# Side-chain changes in a nanobody against an Okeania DUF2949 protein

The target is a DUF2949 domain-containing protein from Okeania, possibly just one domain of it.

Target sequence: MEGDRKTTLFLNFLQEELAISAAAISVARKHSEASCGPLPMILWKFGMISLQQLQQIFDWHESYDSNTLCYDRPI

Starting nanobody (VHH) sequence: DVQLVESGGGLVQPGGSLRLSCAASGRTSSLYVMGWFRQAPGKEREFIGAIFLLFNFPYYALSEKGRFTISRDNSKNTLYLQMNSLRPEDTAVYYCAASRHVGFGANEFDYWGQGTLVTVSS

The predicted pose of the binder on its target:
Amino acid sequence: MEGDRKTTLFLNFLQEELAISAAAISVARKHSEASCGPLPMILWKFGMISLQQLQQIFDWHESYDSNTLCYDRPI
Amino acid sequence: DVQLVESGGGLVQPGGSLRLSCAASGRTSSLYVMGWFRQAPGKEREFIGAIFLLFNFPYYALSEKGRFTISRDNSKNTLYLQMNSLRPEDTAVYYCAASRHVGFGANEFDYWGQGTLVTVSS
Repeated sequence: MEGDRKTTLFLNFLQEELAISAAAISVARKHSEASCGPLPMILWKFGMISLQQLQQIFDWHESYDSNTLCYDRPI
Repeated sequence: DVQLVESGGGLVQPGGSLRLSCAASGRTSSLYVMGWFRQAPGKEREFIGAIFLLFNFPYYALSEKGRFTISRDNSKNTLYLQMNSLRPEDTAVYYCAASRHVGFGANEFDYWGQGTLVTVSS
């Protein structure tokens, strides 16, 4: 599913490119599922990432959306 | 490229409420942040708060005391500022701003509206 694939790629980006620990991601995901907000906002609010890393998350989403217009949509 | 147009300013009595709107047009798809500033006569421009557009997540200046709420119309490129329990010291020109970057200093915002005057007077 496209949503599952994007989530997998995004979680990999957080761990591999931003070096965010699996433990921090697990804590933030629990709060996100409890309606405390989107995962990146929780990571930033809890001090687990910097504004520069949050900028990189925005850049990742913009890049992903541009690339998926050609590859992940039915053509 | 991006144009911002504020509306909703005016005269209001102390204790009253007012909702400001900011309509964004042009190349809005790459905006990361939209926010509100104000400038009282003879004072420096003051950050009120902003919203992270991708996540629809508001963030307020540390000095904000919870009287103001920032929100966004999901179906339109419109940012709102709901102001409650207004006081004379809230009298200012209110500016909408937008940025393609993550940051909250005035010099980090790329686009600015013309401003809308709010006067709080008994």

The site is largely helical. Target Met41, Trp44, Leu54 and Phe58 form a hydrophobic patch, bordered by Pro38, Pro40 and the polar Gln55, Asp59 and His61. The binder meets it with all three variable loops, CDR1, CDR2 and CDR3. Numbering is sequential along each chain and follows no antibody scheme.

All structures and binding effects here are computed, and experiments might show otherwise. Each variant is built from and compared with the reference, the best design so far, beginning with the starting sequence.

## 1. S30N + Y59P

Binder Ser30 in CDR1 grazes target Glu62, and Tyr59 in CDR2 rests against target Trp44. The variant is predicted to bind far worse and cannot be placed reliably. Proline removes an aromatic ring and a backbone NH, so it may distort the strand, though either change could contribute.

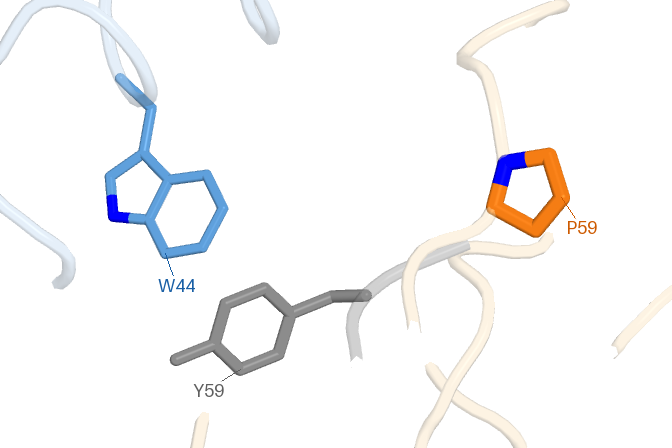
Y59P beside target Trp44, overlaid on the reference pose, with the old side chain gray, the new one orange and the target blue. In every panel, a dashed line is a polar contact in that particular model; a bond that most other predictions lack is treated as absent in the text.

## 2. S99A + H101T

In the binder's CDR3, Ser99 makes no lasting target contact and His101 only brushes target Gln55. The pair is expected to hurt, and the binding geometry becomes uncertain. Such sparse contacts do not explain the loss; an effect on loop shape is possible.

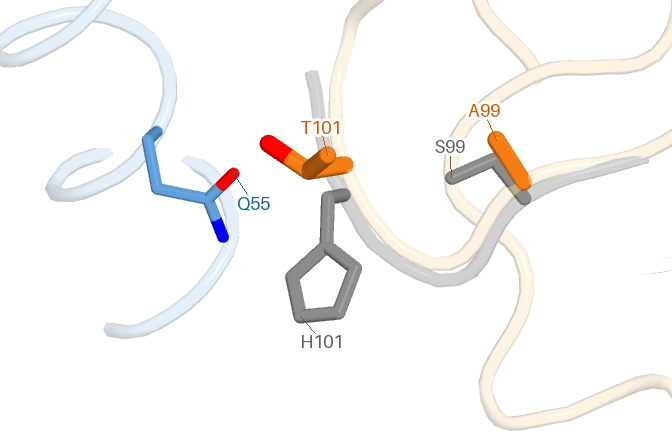
S99A + H101T overlaid on the reference pose, with target Gln55.

## 3. F57R + V102I

Binder Phe57 in CDR2 lies against target Met41 and Lys45. Val102 in CDR3 touches target Gln55 and Phe58, and its backbone hydrogen-bonds to that glutamine. The variant scores below the reference, with no dependable placement. Arginine may be repelled by the lysine, or isoleucine may crowd a snug site.

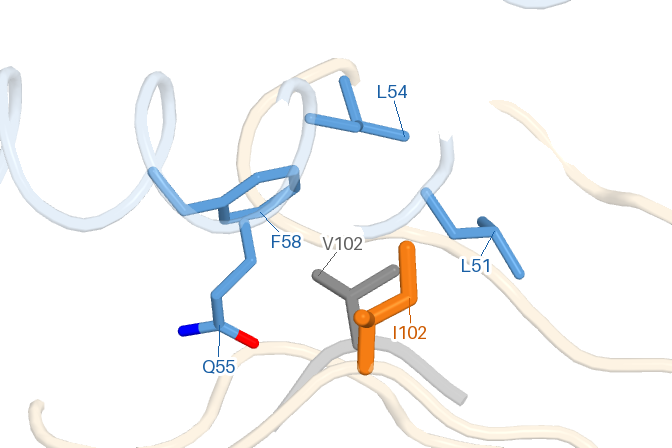
V102I overlaid on the reference pose, among target Leu51, Leu54, Gln55 and Phe58.

## 4. F55Y

Binder Phe55 in CDR2 sits among target Pro38, Pro40, Met41 and Phe58. Tyrosine is predicted to bind more tightly, and this variant becomes the reference. The ring keeps its neighbors and gains a hydrogen bond to target His61, while binder Val102 now reaches target Leu54. The hydroxyl probably uses the pocket's polar rim without sacrificing aromatic packing.

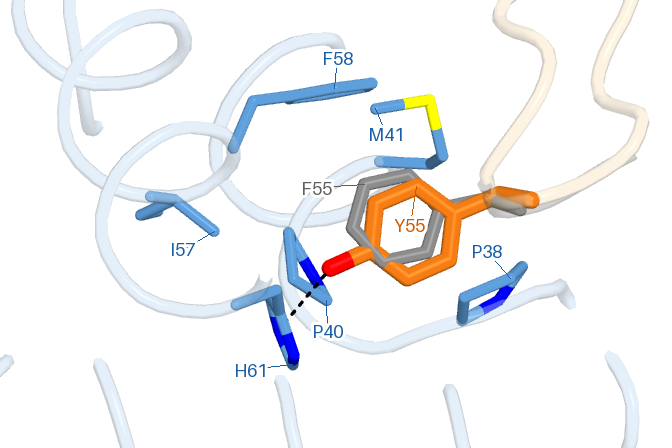
F55Y among target Pro38, Pro40, Met41, Ile57, Phe58 and His61.

## 5. Y59K

Binder Tyr59 leans on target Trp44. Lysine is predicted to bind more weakly. It still touches the tryptophan, but binder Phe57 loses contact with target Lys45. A flexible, charged chain is probably a poorer partner for the flat indole than a ring is.

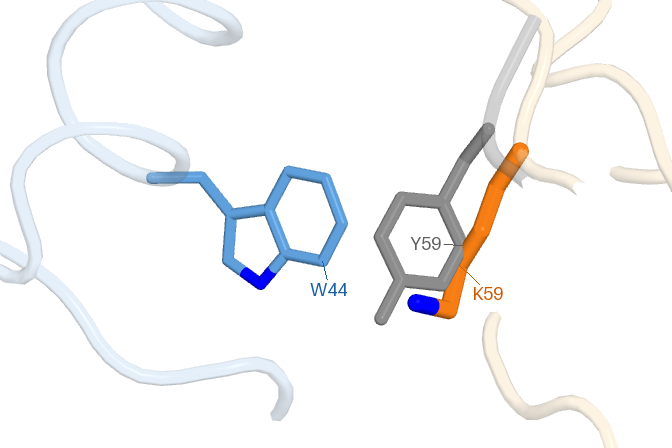
Y59K beside target Trp44.

## 6. F52Y + F104L

Binder Phe52 in CDR2 covers target Met41, Trp44, Leu54 and Phe58, while Phe104 in CDR3 meets target Trp44 and Leu51. The combination is predicted to be damaging, and the binder docks differently. Tyr52 touches target Pro38 and Met41. Leu104 lies against target Cys36 and Pro38, with backbone hydrogen bonds to target Ser35 and Cys36. A hydroxyl may be unwelcome at the center of the hydrophobic patch, although neither change is tested alone.

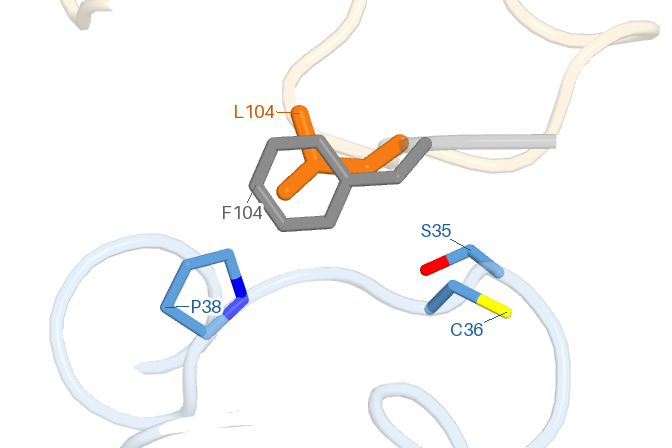
F104L with target Ser35, Cys36 and Pro38, the old binder overlaid on the new pose.

## 7. Y55F + H101T

Binder Tyr55 fills its pocket and hydrogen-bonds to target His61, while His101 skims target Gln55. The variant scores far below the reference, and its placement is unreliable. Undoing F55Y probably explains part of the loss. H101T may add to it, as it also appears in variant 2.

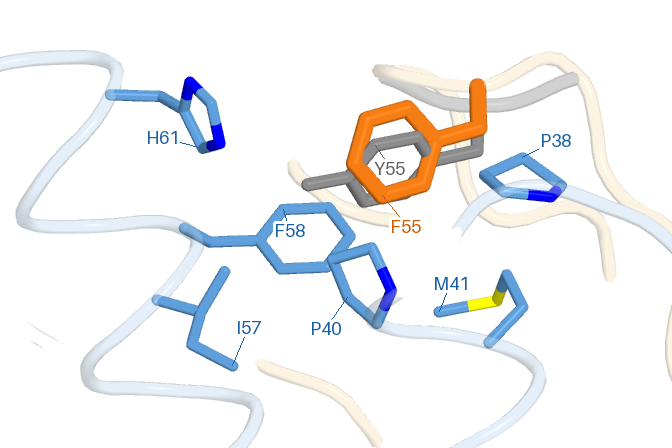
Y55F overlaid on the reference pose, among target Pro38, Pro40, Met41, Phe58 and His61.

## 8. G103S + G105E

In CDR3, binder Gly103 lightly touches target Leu51, and Gly105 has no consistent target partner. The pair is predicted to be advantageous and joins F55Y in the reference. Neither new residue makes a steady target contact. Elsewhere, binder Leu54 gains target Pro74, and Tyr55 touches target Ile75 and hydrogen-bonds to its backbone. Replacing glycines may stiffen the loop, but the local contacts do not explain the gain.

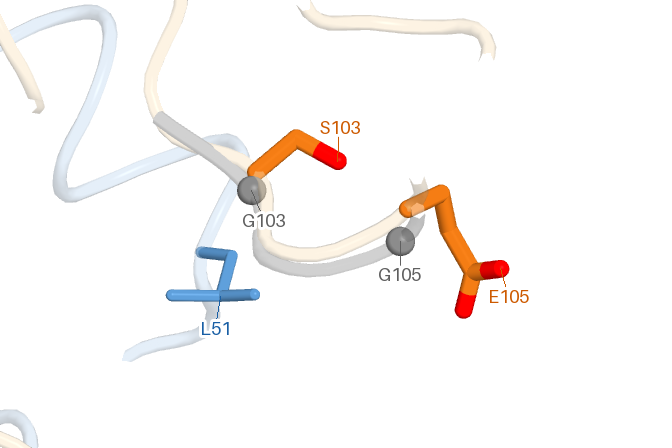
G103S + G105E with target Leu51.

## 9. Y55P + F57S

Binder Tyr55 now spans its original pocket and target Pro74 and Ile75, while Phe57 touches target Met41. These changes are expected to hurt greatly, and no trustworthy pose emerges. Losing both rings probably strips much of the packing surface from CDR2, and proline may also bend the loop.

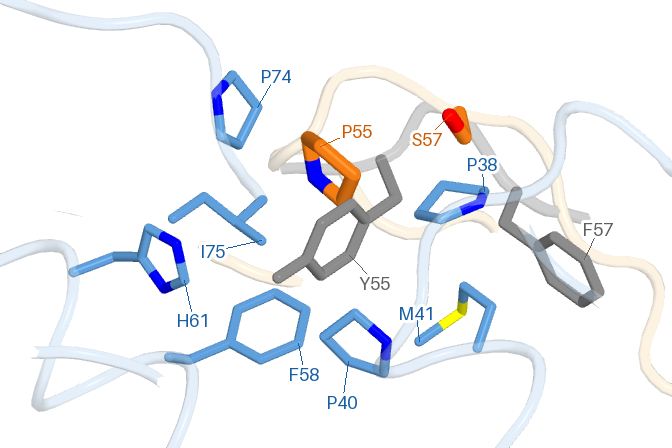
Y55P + F57S overlaid on the reference pose, with target Pro38, Met41, Phe58, Pro74 and Ile75.

## 10. Y59L

Binder Tyr59 again starts against target Trp44. Leucine is predicted to bind worse. It keeps that contact, but binder Val102 loses target Leu51. Together with Y59K, this suggests that the position needs the shape or aromatic character of tyrosine, and that hydrophobicity alone is insufficient.

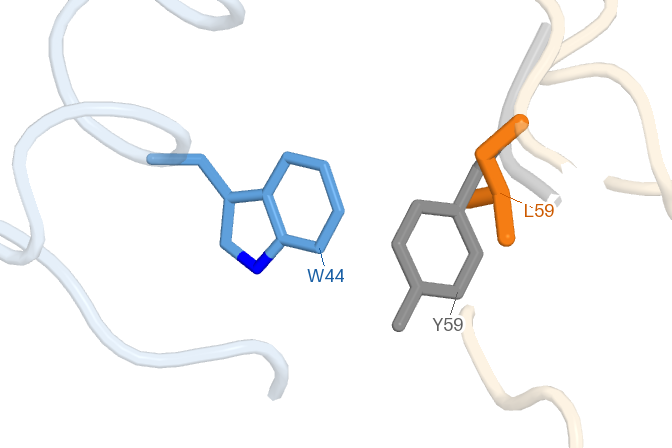
Y59L beside target Trp44.

## 11. Y55M + Y59M

Binder Tyr55 links its pocket to the target's C-terminal tail, and Tyr59 contacts target Trp44. The variant is predicted to bind far more weakly. Met55 occupies the pocket and touches target His61, but loses target Pro74 and Ile75, including the hydrogen bond. Met59 hardly reaches the tryptophan, and binder Leu54 also loses target Pro74. Methionine apparently cannot replace the flat ring and polar tip.

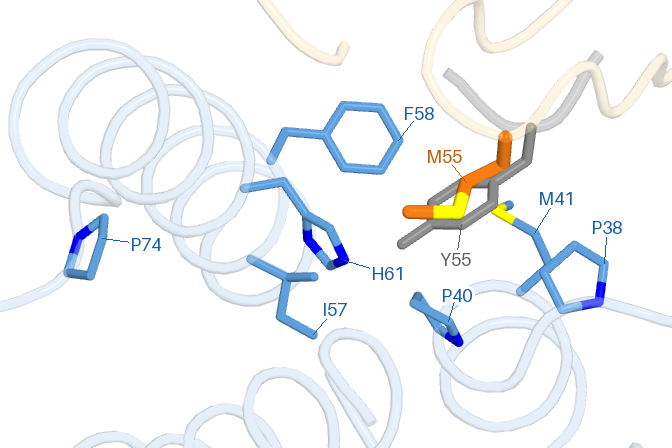
Y55M among target Pro38, Pro40, Met41, Phe58, His61 and Pro74.

## 12. Y32M + L54T

Binder Tyr32 in CDR1 lies against target Gln55 and Phe58 and hydrogen-bonds to target Asp59 and Glu62. Binder Leu54 in CDR2 touches target Phe58, His61 and Pro74. The pair is predicted to be severely damaging. Met32 retains only target Phe58, and Thr54 has no stable contact. Lost hydrogen bonds and lost packing probably both matter.

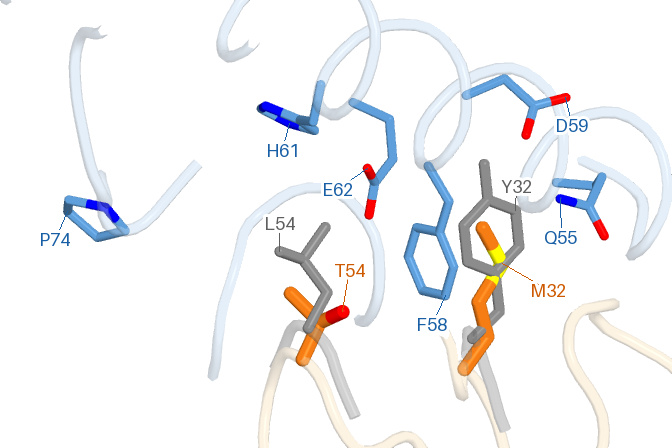
Y32M + L54T with target Gln55, Phe58, Asp59, His61, Glu62 and Pro74.

## 13. Y32A + L54P

The same binder residues, both neighbors of target Phe58, become alanine and proline. The variant scores far below the reference. Neither new residue holds a target contact, the pose shifts, and binder Val102 loses target Leu51. As in variant 12, the original side chains seem to help seat the binder, though their contributions cannot be separated.

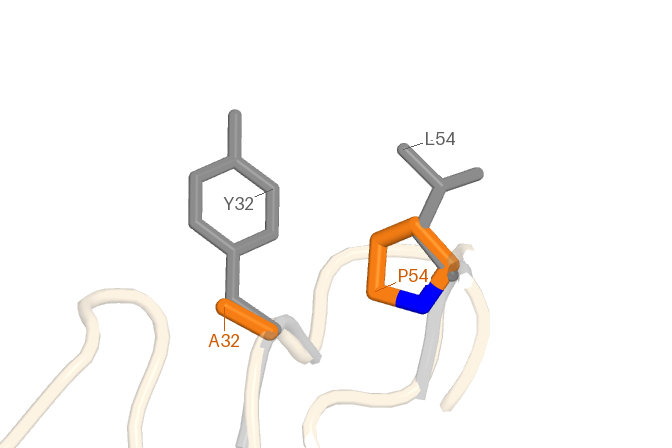
Y32A + L54P, with the old binder overlaid on the new pose and no target residue near enough to draw.

## 14. F57Y + F104L

Binder Phe57 touches target Met41, and Phe104 touches target Trp44 and Leu51. The variant is predicted to bind better, so both changes enter the reference. Each new residue keeps the same partners, and binder Phe52 gains target Leu51. The smaller leucine may let the core settle closer, or Tyr57 may suit the interface edge. The result casts suspicion on F52Y in variant 6, although the background differs.

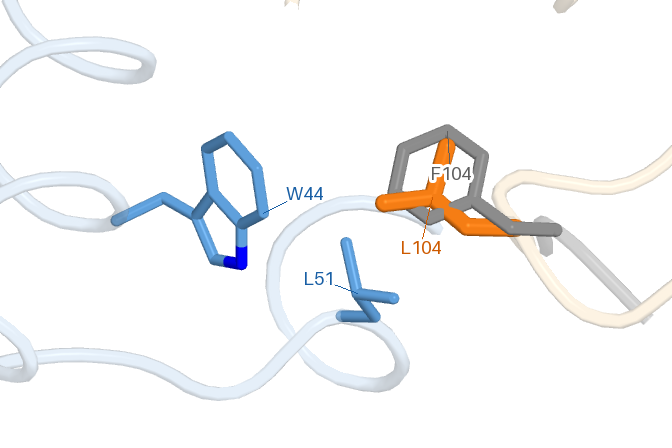
F104L beside target Trp44 and Leu51.

## 15. Y32I + Y57G

Binder Tyr32 contacts target Gln55, Phe58, Asp59 and Glu62, while Tyr57 covers target Met41. The variant is predicted to bind far worse, and its position on the target is unresolved. Isoleucine cannot hydrogen-bond to the acidic residues through its side chain, and glycine offers none for packing, so both are plausible causes.

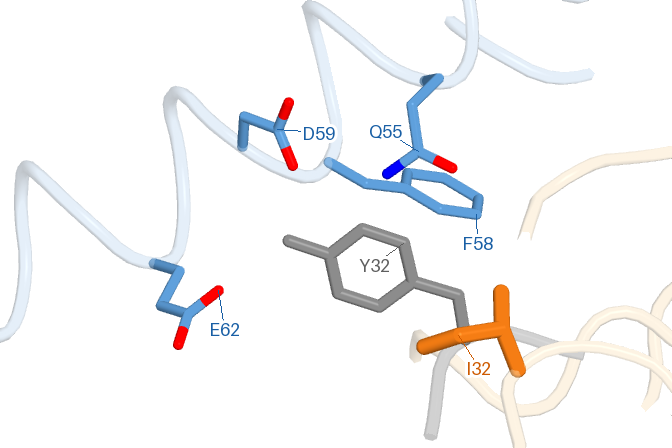
Y32I with target Gln55, Phe58, Asp59 and Glu62.

## 16. Y55R

Binder Tyr55 sits among nonpolar side chains and hydrogen-bonds to the backbone of target Ile75. Arginine alone is expected to hurt severely, leaving no reliable pose. It can donate hydrogen bonds, but its charge is probably costly to bury in this pocket, and nearby target Arg73 may repel it.

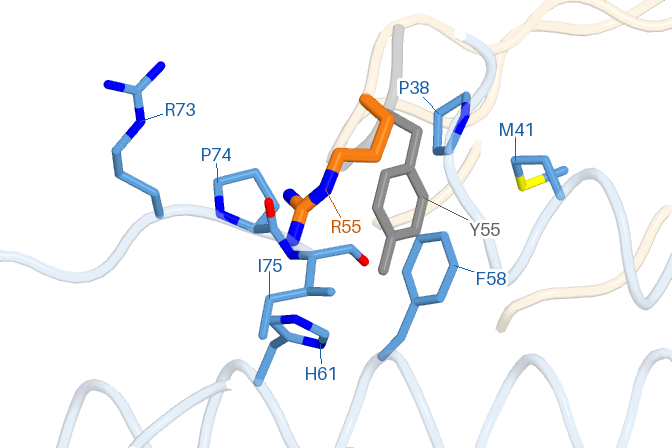
Y55R overlaid on the reference pose, with target Pro38, Met41, Phe58, His61, Arg73, Pro74 and Ile75.

## 17. Y55F + Y57L

Binder Tyr55 engages the pocket and the target's tail, and Tyr57 rests on target Met41. The variant is predicted to bind much more weakly. Phe55 keeps the pocket but loses the tail and its hydrogen bond, while Leu57 moves to target Pro38. Binder Phe52 loses target Leu51, and binder Leu54 loses target Pro74. This fits the role of the hydroxyl suggested by variant 4, though Y57L may share the blame.

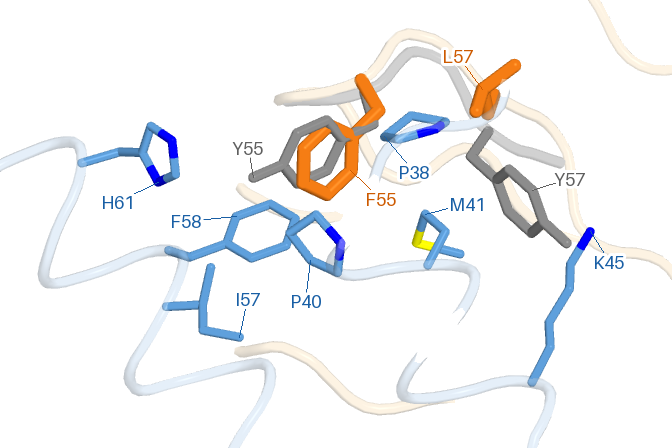
Y55F + Y57L among target Pro38, Pro40, Met41, Lys45, Phe58 and His61.

## What the target wants from a binder

The best design is variant 14, which carries F55Y + F57Y + G103S + F104L + G105E. It is predicted to bind far better than the start, and its interface is modelled with confidence.

Final sequence: DVQLVESGGGLVQPGGSLRLSCAASGRTSSLYVMGWFRQAPGKEREFIGAIFLLYNYPYYALSEKGRFTISRDNSKNTLYLQMNSLRPEDTAVYYCAASRHVSLEANEFDYWGQGTLVTVSS

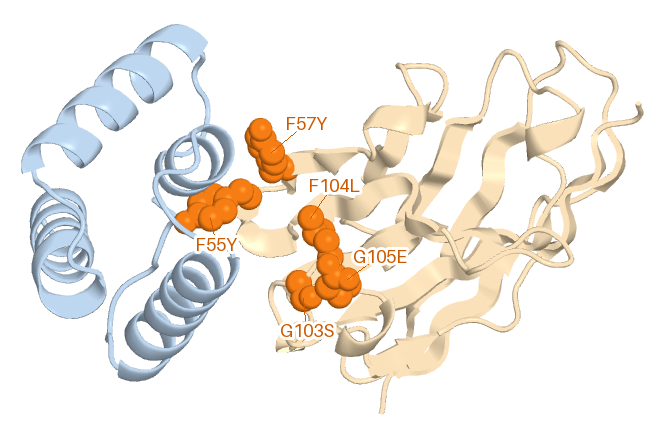
The final complex, with the target pale blue, the binder pale orange and the side chains that differ from the start as orange spheres.

The predictions favor a hydrophobic center edged with tyrosines. Binder Phe52 covers the patch around target Met41, Trp44 and Phe58, supported by the aliphatic binder residues Leu54, Val102 and Leu104. Val102 also offers its backbone to target Gln55.

The clearest preferences, backed by single changes, are for tyrosine at binder positions 55 and 59. Tyr55 fills a proline-lined pocket and hydrogen-bonds to the backbone of target Ile75, while Tyr59 presents a ring to target Trp44. Paired changes support Tyr32 facing target Asp59 and Glu62, an aromatic residue at binder position 57, and Ser103 with Glu105 in CDR3.

The predictions disfavor positive charge or proline at the CDR2 positions where they are tried, small or flexible replacements for the interface tyrosines and, less certainly, a hydroxyl at binder position 52.